# A minibinder against a bacterial FMN-binding protein

A loop histidine, flanked by a lysine and a glutamate, marks this site on a bacterial FMN-binding protein. The starting design, a helical minibinder of 81 residues, touches all three.

Target sequence: MRFHPLTLLAPALVLTQPAVAEVYLTPEQAQAALFPGQALTPLPVTLTGAQVDAIESKSGVDVRNKAVQAWRAPDGATFILDEVLGKHEFISLAVAISKDGAVQGVEILEYKESYGHEVREAEWLAQFKGKTAADTLKLEKDVTNISGATLSSKHVTDGVHRLLVTWNVALKP

Starting design: MTPAEQIRRLERELTPEERAAVDRIMNEQYDALYARYRELRRALGIDPGSSPEKQALADDQFFRQFLALYRQAVEEVRRRQ

All complexes here are modeled, and the binding outcomes drawn from them are predictions, not measurements. Each mutant alters one binder residue in the working design, the best so far, and is compared with that design.

## The His88 loop and the Asp62–Lys66 stretch

The first mutant has glutamate in place of Ala4, which rests against the target's His88. It is predicted to stick as well as the working design. Glu4 keeps the same contact, suggesting room for a longer side chain, and is not adopted.

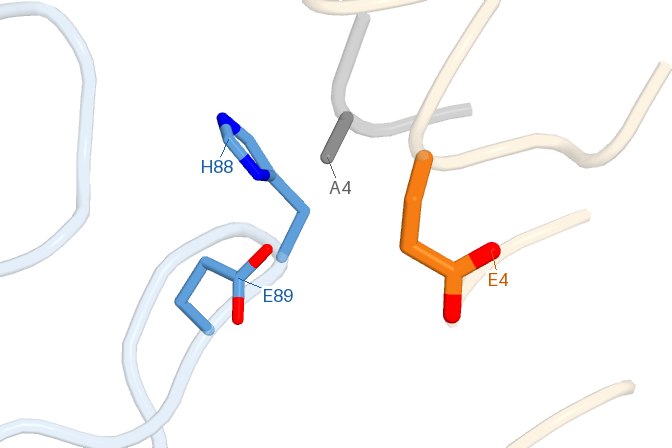
Glutamate in place of Ala4 near the target's His88 and Glu89, with the old side chain gray, the new one orange and target residues blue. These views use one predicted model apiece and draw its polar contacts as dashes; the text goes by what most predictions agree on, which may be fewer bonds.

Next comes aspartate in place of Pro48, a loop residue that lies against the target's Val52, Val63, Asn65 and Lys66 and forms a backbone hydrogen bond with Lys66. Predicted affinity declines. Asp48 only grazes Lys66, perhaps because a carboxylate suits this partly nonpolar patch poorly.

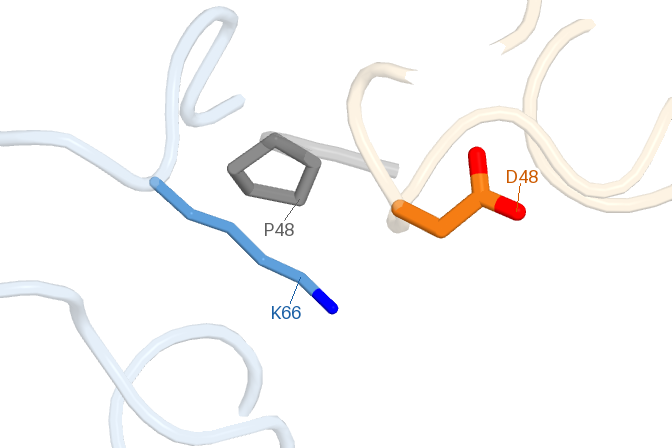
Aspartate in place of Pro48 near the target's Lys66, with the old binder laid onto the new pose.

On the second helix, lysine goes in place of Arg38, which leans on the target's Asp62 and forms a salt bridge with it. The mutation strengthens predicted binding. Lys38 keeps the bridge, and the binder's Glu11 gains contact with the target's Ser114, though neither clearly explains the gain. Lys38 joins the working design.

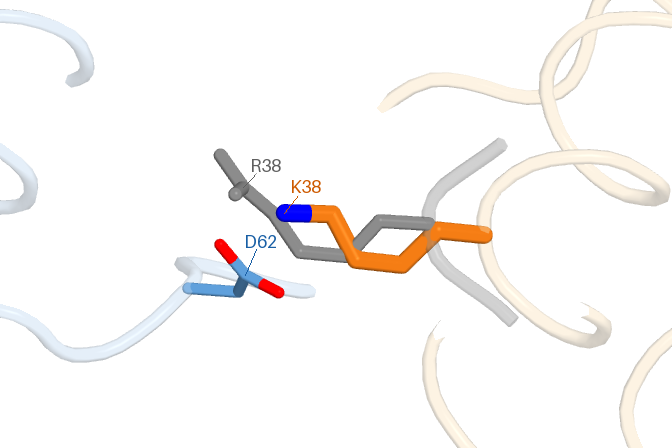
Lysine in place of Arg38 beside the target's Asp62.

Aspartate in place of Pro48 returns in this background, where the proline lines the target from Val63 to Lys66. The mutant is expected to stick less well than the working design. This time Asp48 keeps the backbone bond and most of the packing, but sits near the target's Glu56, so repulsion may contribute.

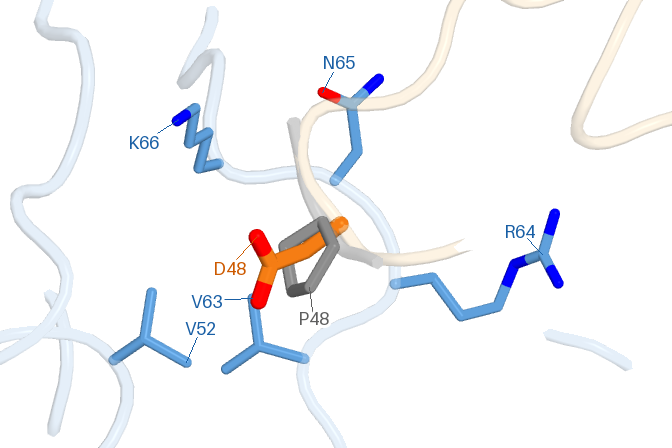
Aspartate in place of Pro48 among the target's Val52, Val63, Arg64, Asn65 and Lys66.

One residue along, serine goes in place of Gly49, which just brushes the target's Lys66. Computed affinity holds steady. Ser49 settles against Lys66, apparently to little benefit, so glycine stays.

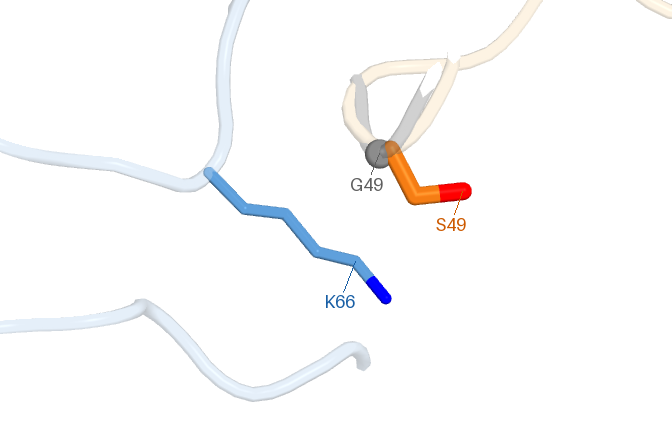
Serine in place of Gly49 beside the target's Lys66.

## Around Asp62, Arg64 and Tyr115

Lysine in place of Tyr34 removes a ring that touches the target's Asp62 and Leu85 and hydrogen-bonds to Asp62. This leaves predicted binding about as it is. Lys34 forms a salt bridge with the target's Asp158, plausibly an even trade, and the working design keeps tyrosine.

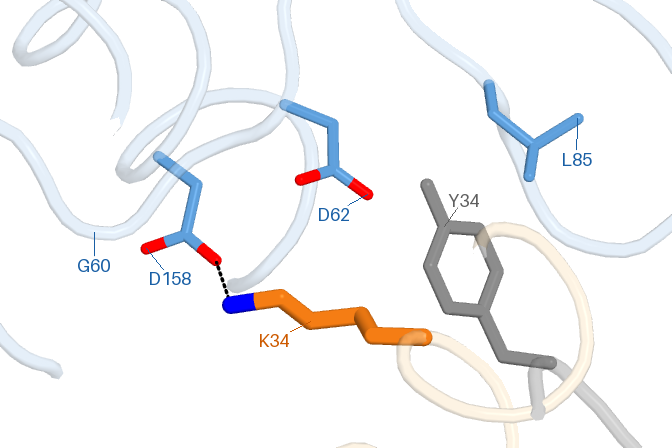
Lysine in place of Tyr34, with the target's Gly60, Asp62, Leu85 and Asp158.

On the third helix, alanine goes in place of Glu53, which has no lasting contact with the target. The modeled mutant binds about as well as the working design. Ala53 makes no steady contact either, which likely explains the tie, and it is set aside.

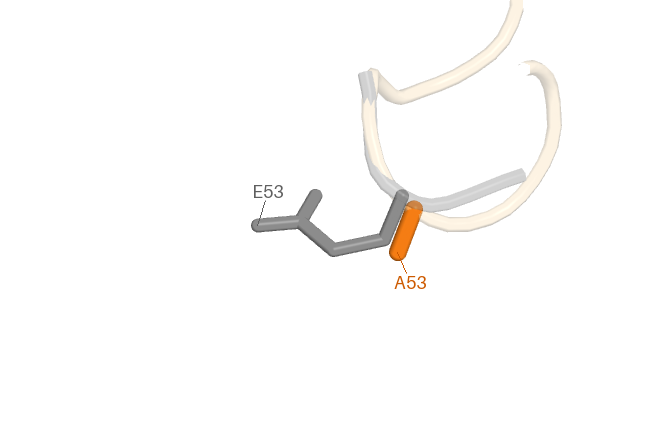
Alanine in place of Glu53, with no target residue close enough to draw.

Leucine in place of Glu11 alters a first-helix residue that forms a salt bridge with the target's Lys87, hydrogen-bonds to Ser114 and touches Tyr115. Predicted affinity falls. Leu11 retains only the Tyr115 contact, and a hydrocarbon side chain presumably cannot make up for the two polar bonds.

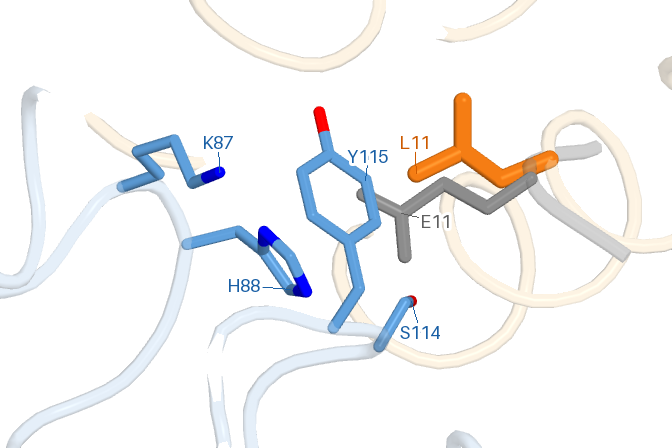
Leucine in place of Glu11, with the target's Lys87, His88, Ser114 and Tyr115.

The next mutant has arginine in place of Tyr37, a hydrogen-bond partner of the target's Arg64. The mutation weakens computed binding. Arg37 reaches the target's Asp62 for a salt bridge, but brings positive charge close to Arg64, and the binder's Tyr34 loses its bond to Asp62. These costs seem to outweigh the new bridge.

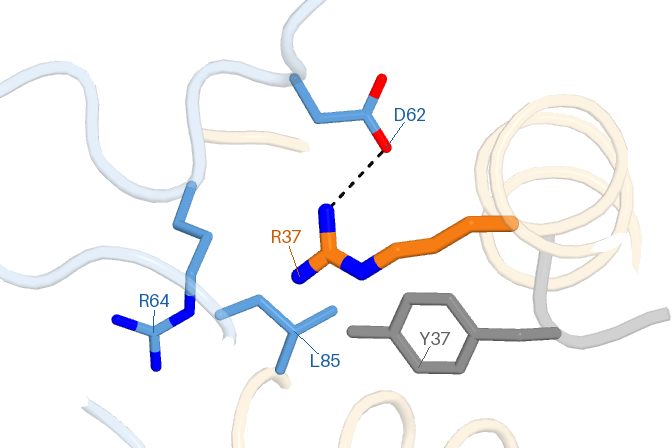
Arginine in place of Tyr37, with the target's Asp62, Arg64 and Leu85.

Proline goes in place of Asp23, a second-helix residue resting on the target's Gly148. This binder is predicted to hold the target less well than the working design. Pro23 touches the target's Tyr115 instead. Lacking a backbone amide hydrogen, it may also strain the helix.

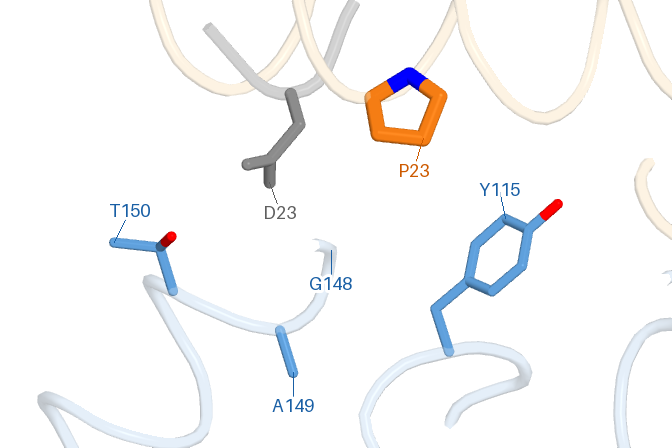
Proline in place of Asp23, with the target's Tyr115, Gly148, Ala149 and Thr150.

## The Leu85–Phe90 surface and the neighboring loop

Valine in place of Phe62 shortens a third-helix side chain that sits on the target's Leu85. Expected affinity drops. Val62 has no steady contact, the pose shifts, and the salt bridge from the binder's Glu11 to the target's Lys87 disappears. The ring's reach probably helps seat the binder.

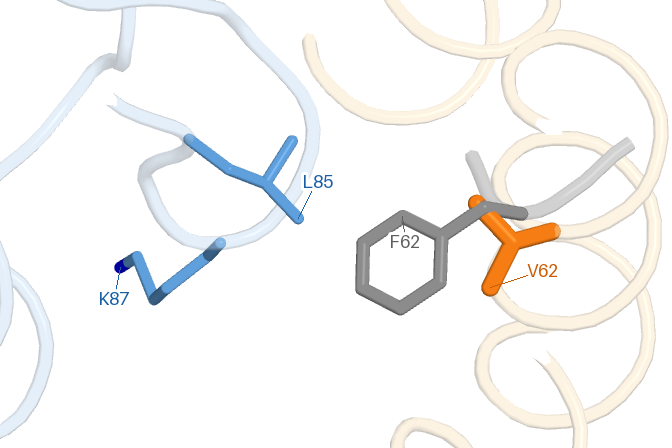
Valine in place of Phe62, with the target's Leu85 and Lys87.

A turn further on, leucine goes in place of Phe66, which lies against the target's Lys87 and His88. The mutation leaves modeled binding essentially unchanged. Leu66 keeps the His88 contact, so a ring appears optional here, though phenylalanine is retained.

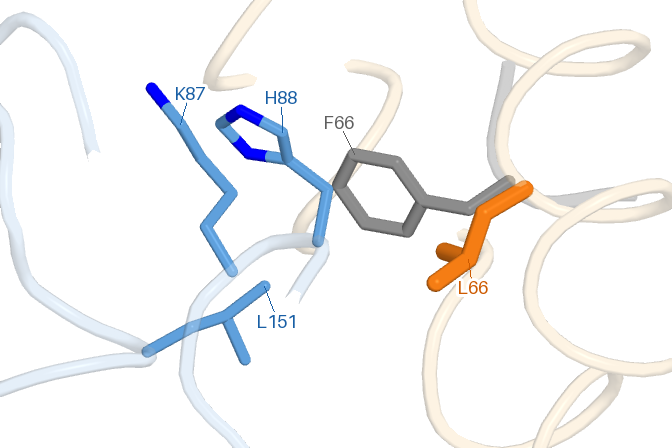
Leucine in place of Phe66, with the target's Lys87, His88 and Leu151.

Back in the binder's loop, leucine goes in place of Pro48, with its packing from Val63 to Lys66 of the target and its backbone bond to Lys66. The mutant is predicted to stick as well as the working design. Leu48 loses that bond but covers the target's Val52, Val63, Arg64 and Lys66. Taken with the aspartate mutants, this suggests that nonpolar packing matters more than proline itself. Pro48 remains.

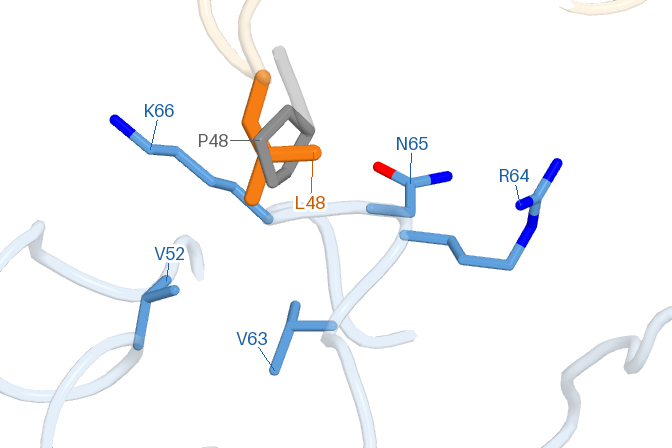
Leucine in place of Pro48 among the target's Val52, Val63, Arg64, Asn65 and Lys66.

Arginine in place of Phe63 replaces a ring that spans the target's Leu85, His88, Glu89 and Phe90. Predicted affinity improves greatly. Arg63 lies along His88 and Glu89, hydrogen-bonds to the His88 backbone and forms a salt bridge with Glu89, while the binder's Tyr30 gains a bond to the backbone of the target's Lys87. Arginine likely satisfies polar groups that the ring could only cover. Arg63 is carried forward.

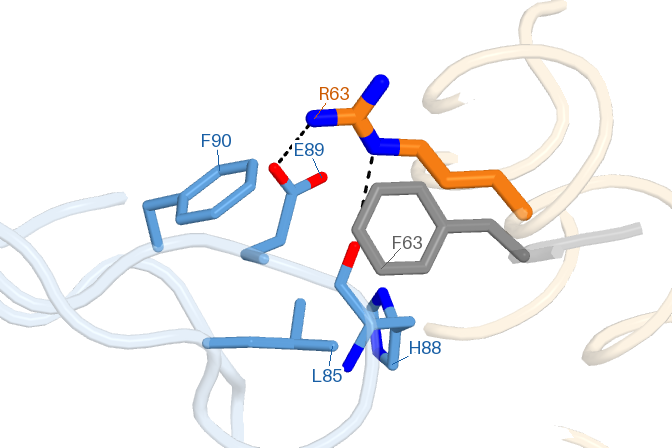
Arginine in place of Phe63, with the target's Leu85, His88, Glu89 and Phe90.

## Along the Asp62–Lys66 edge

Arginine in place of Lys38 restores the original residue where lysine touches the target's Asp62 and pairs with its charge. The mutation sharply weakens predicted binding. Arg38 keeps the bridge and adds hydrogen bonds to the target backbone at Glu56 and Gly60, but the pose shifts and the binder's Tyr30 loses its hold on the target's Lys87. The larger head group may favor a poorer overall seating. Both comparisons at this position support lysine.

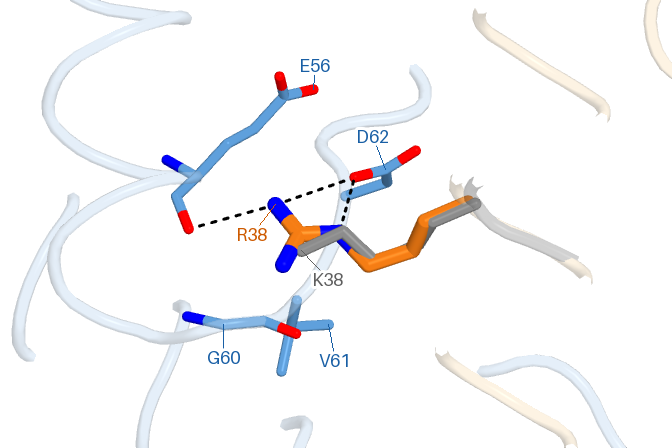
Arginine in place of Lys38, with the target's Glu56, Gly60, Val61 and Asp62 and the old binder laid onto the new pose.

Asparagine goes in place of Asp47, a loop residue that scarcely reaches the target's Arg64. The modeled binder sticks about as well as the working design. Asn47 is equally peripheral, so the charge seems to matter little, and aspartate is kept.

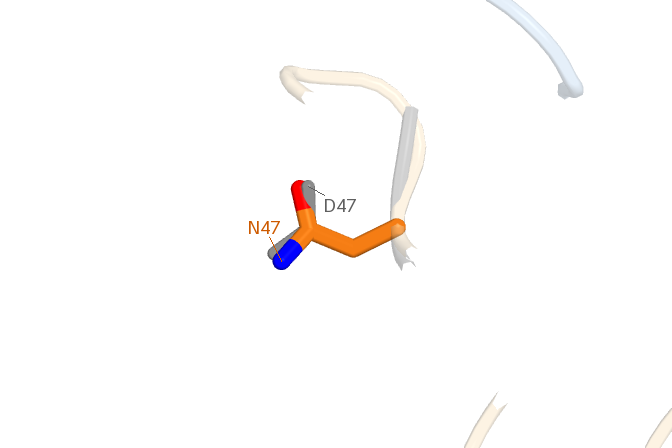
Asparagine in place of Asp47, with no target residue close enough to draw.

Aspartate in place of Gly49 adds a charge where the binder only skims the target's Lys66. Computed affinity declines. Asp49 forms a salt bridge with Lys66, while the binder's Arg63 loses its packing against the target's His88. Since serine is tolerated, the loss of glycine alone is an unlikely cause, and the local contacts do not explain the decline.

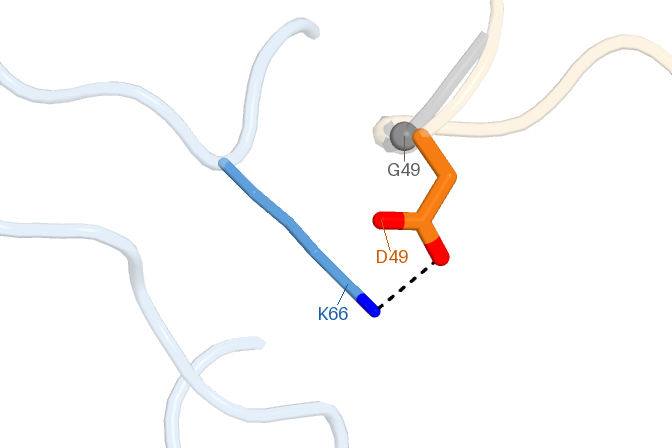
Aspartate in place of Gly49 beside the target's Lys66.

## What the target wants

The best design carries lysine in place of Arg38 and arginine in place of Phe63. Its modeled interface is confident, and it is predicted to bind far better than the starting design.

Final design: MTPAEQIRRLERELTPEERAAVDRIMNEQYDALYARYKELRRALGIDPGSSPEKQALADDQFRRQFLALYRQAVEEVRRRQ

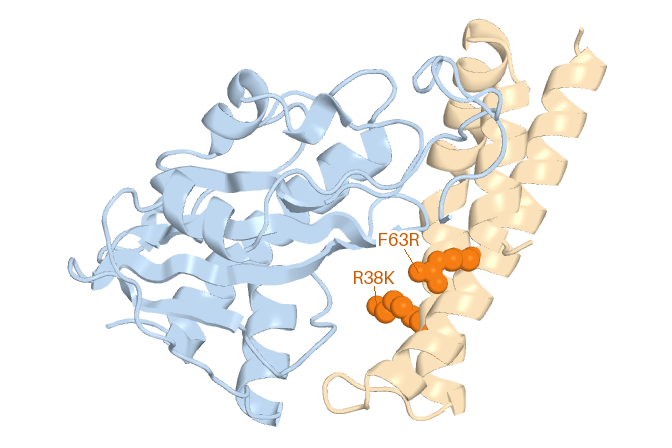
The final complex, with the target pale blue, the binder pale orange and the side chains that differ from the start as orange spheres.

The predictions favor arginine at binder position 63, facing the target's His88 backbone and Glu89, and lysine at 38, facing Asp62. They also favor glutamate at 11 for the target's Lys87 and Ser114, tyrosine at 37 for Arg64, a large nonpolar side chain at 62 for Leu85, and proline or leucine at 48 for the patch around Val63. The binder's Tyr30, Gln55 and Asp59 add polar contacts but are untested. Binder positions 4, 34, 47, 53 and 66 tolerate the one substitution tried at each.

The predictions disfavor aspartate at binder positions 48 and 49, arginine at 37 and 38, leucine at 11, proline at 23 and valine at 62. An added salt bridge or hydrogen bond does not by itself improve predicted binding, so each is best judged together with the pose and the contacts that survive around it.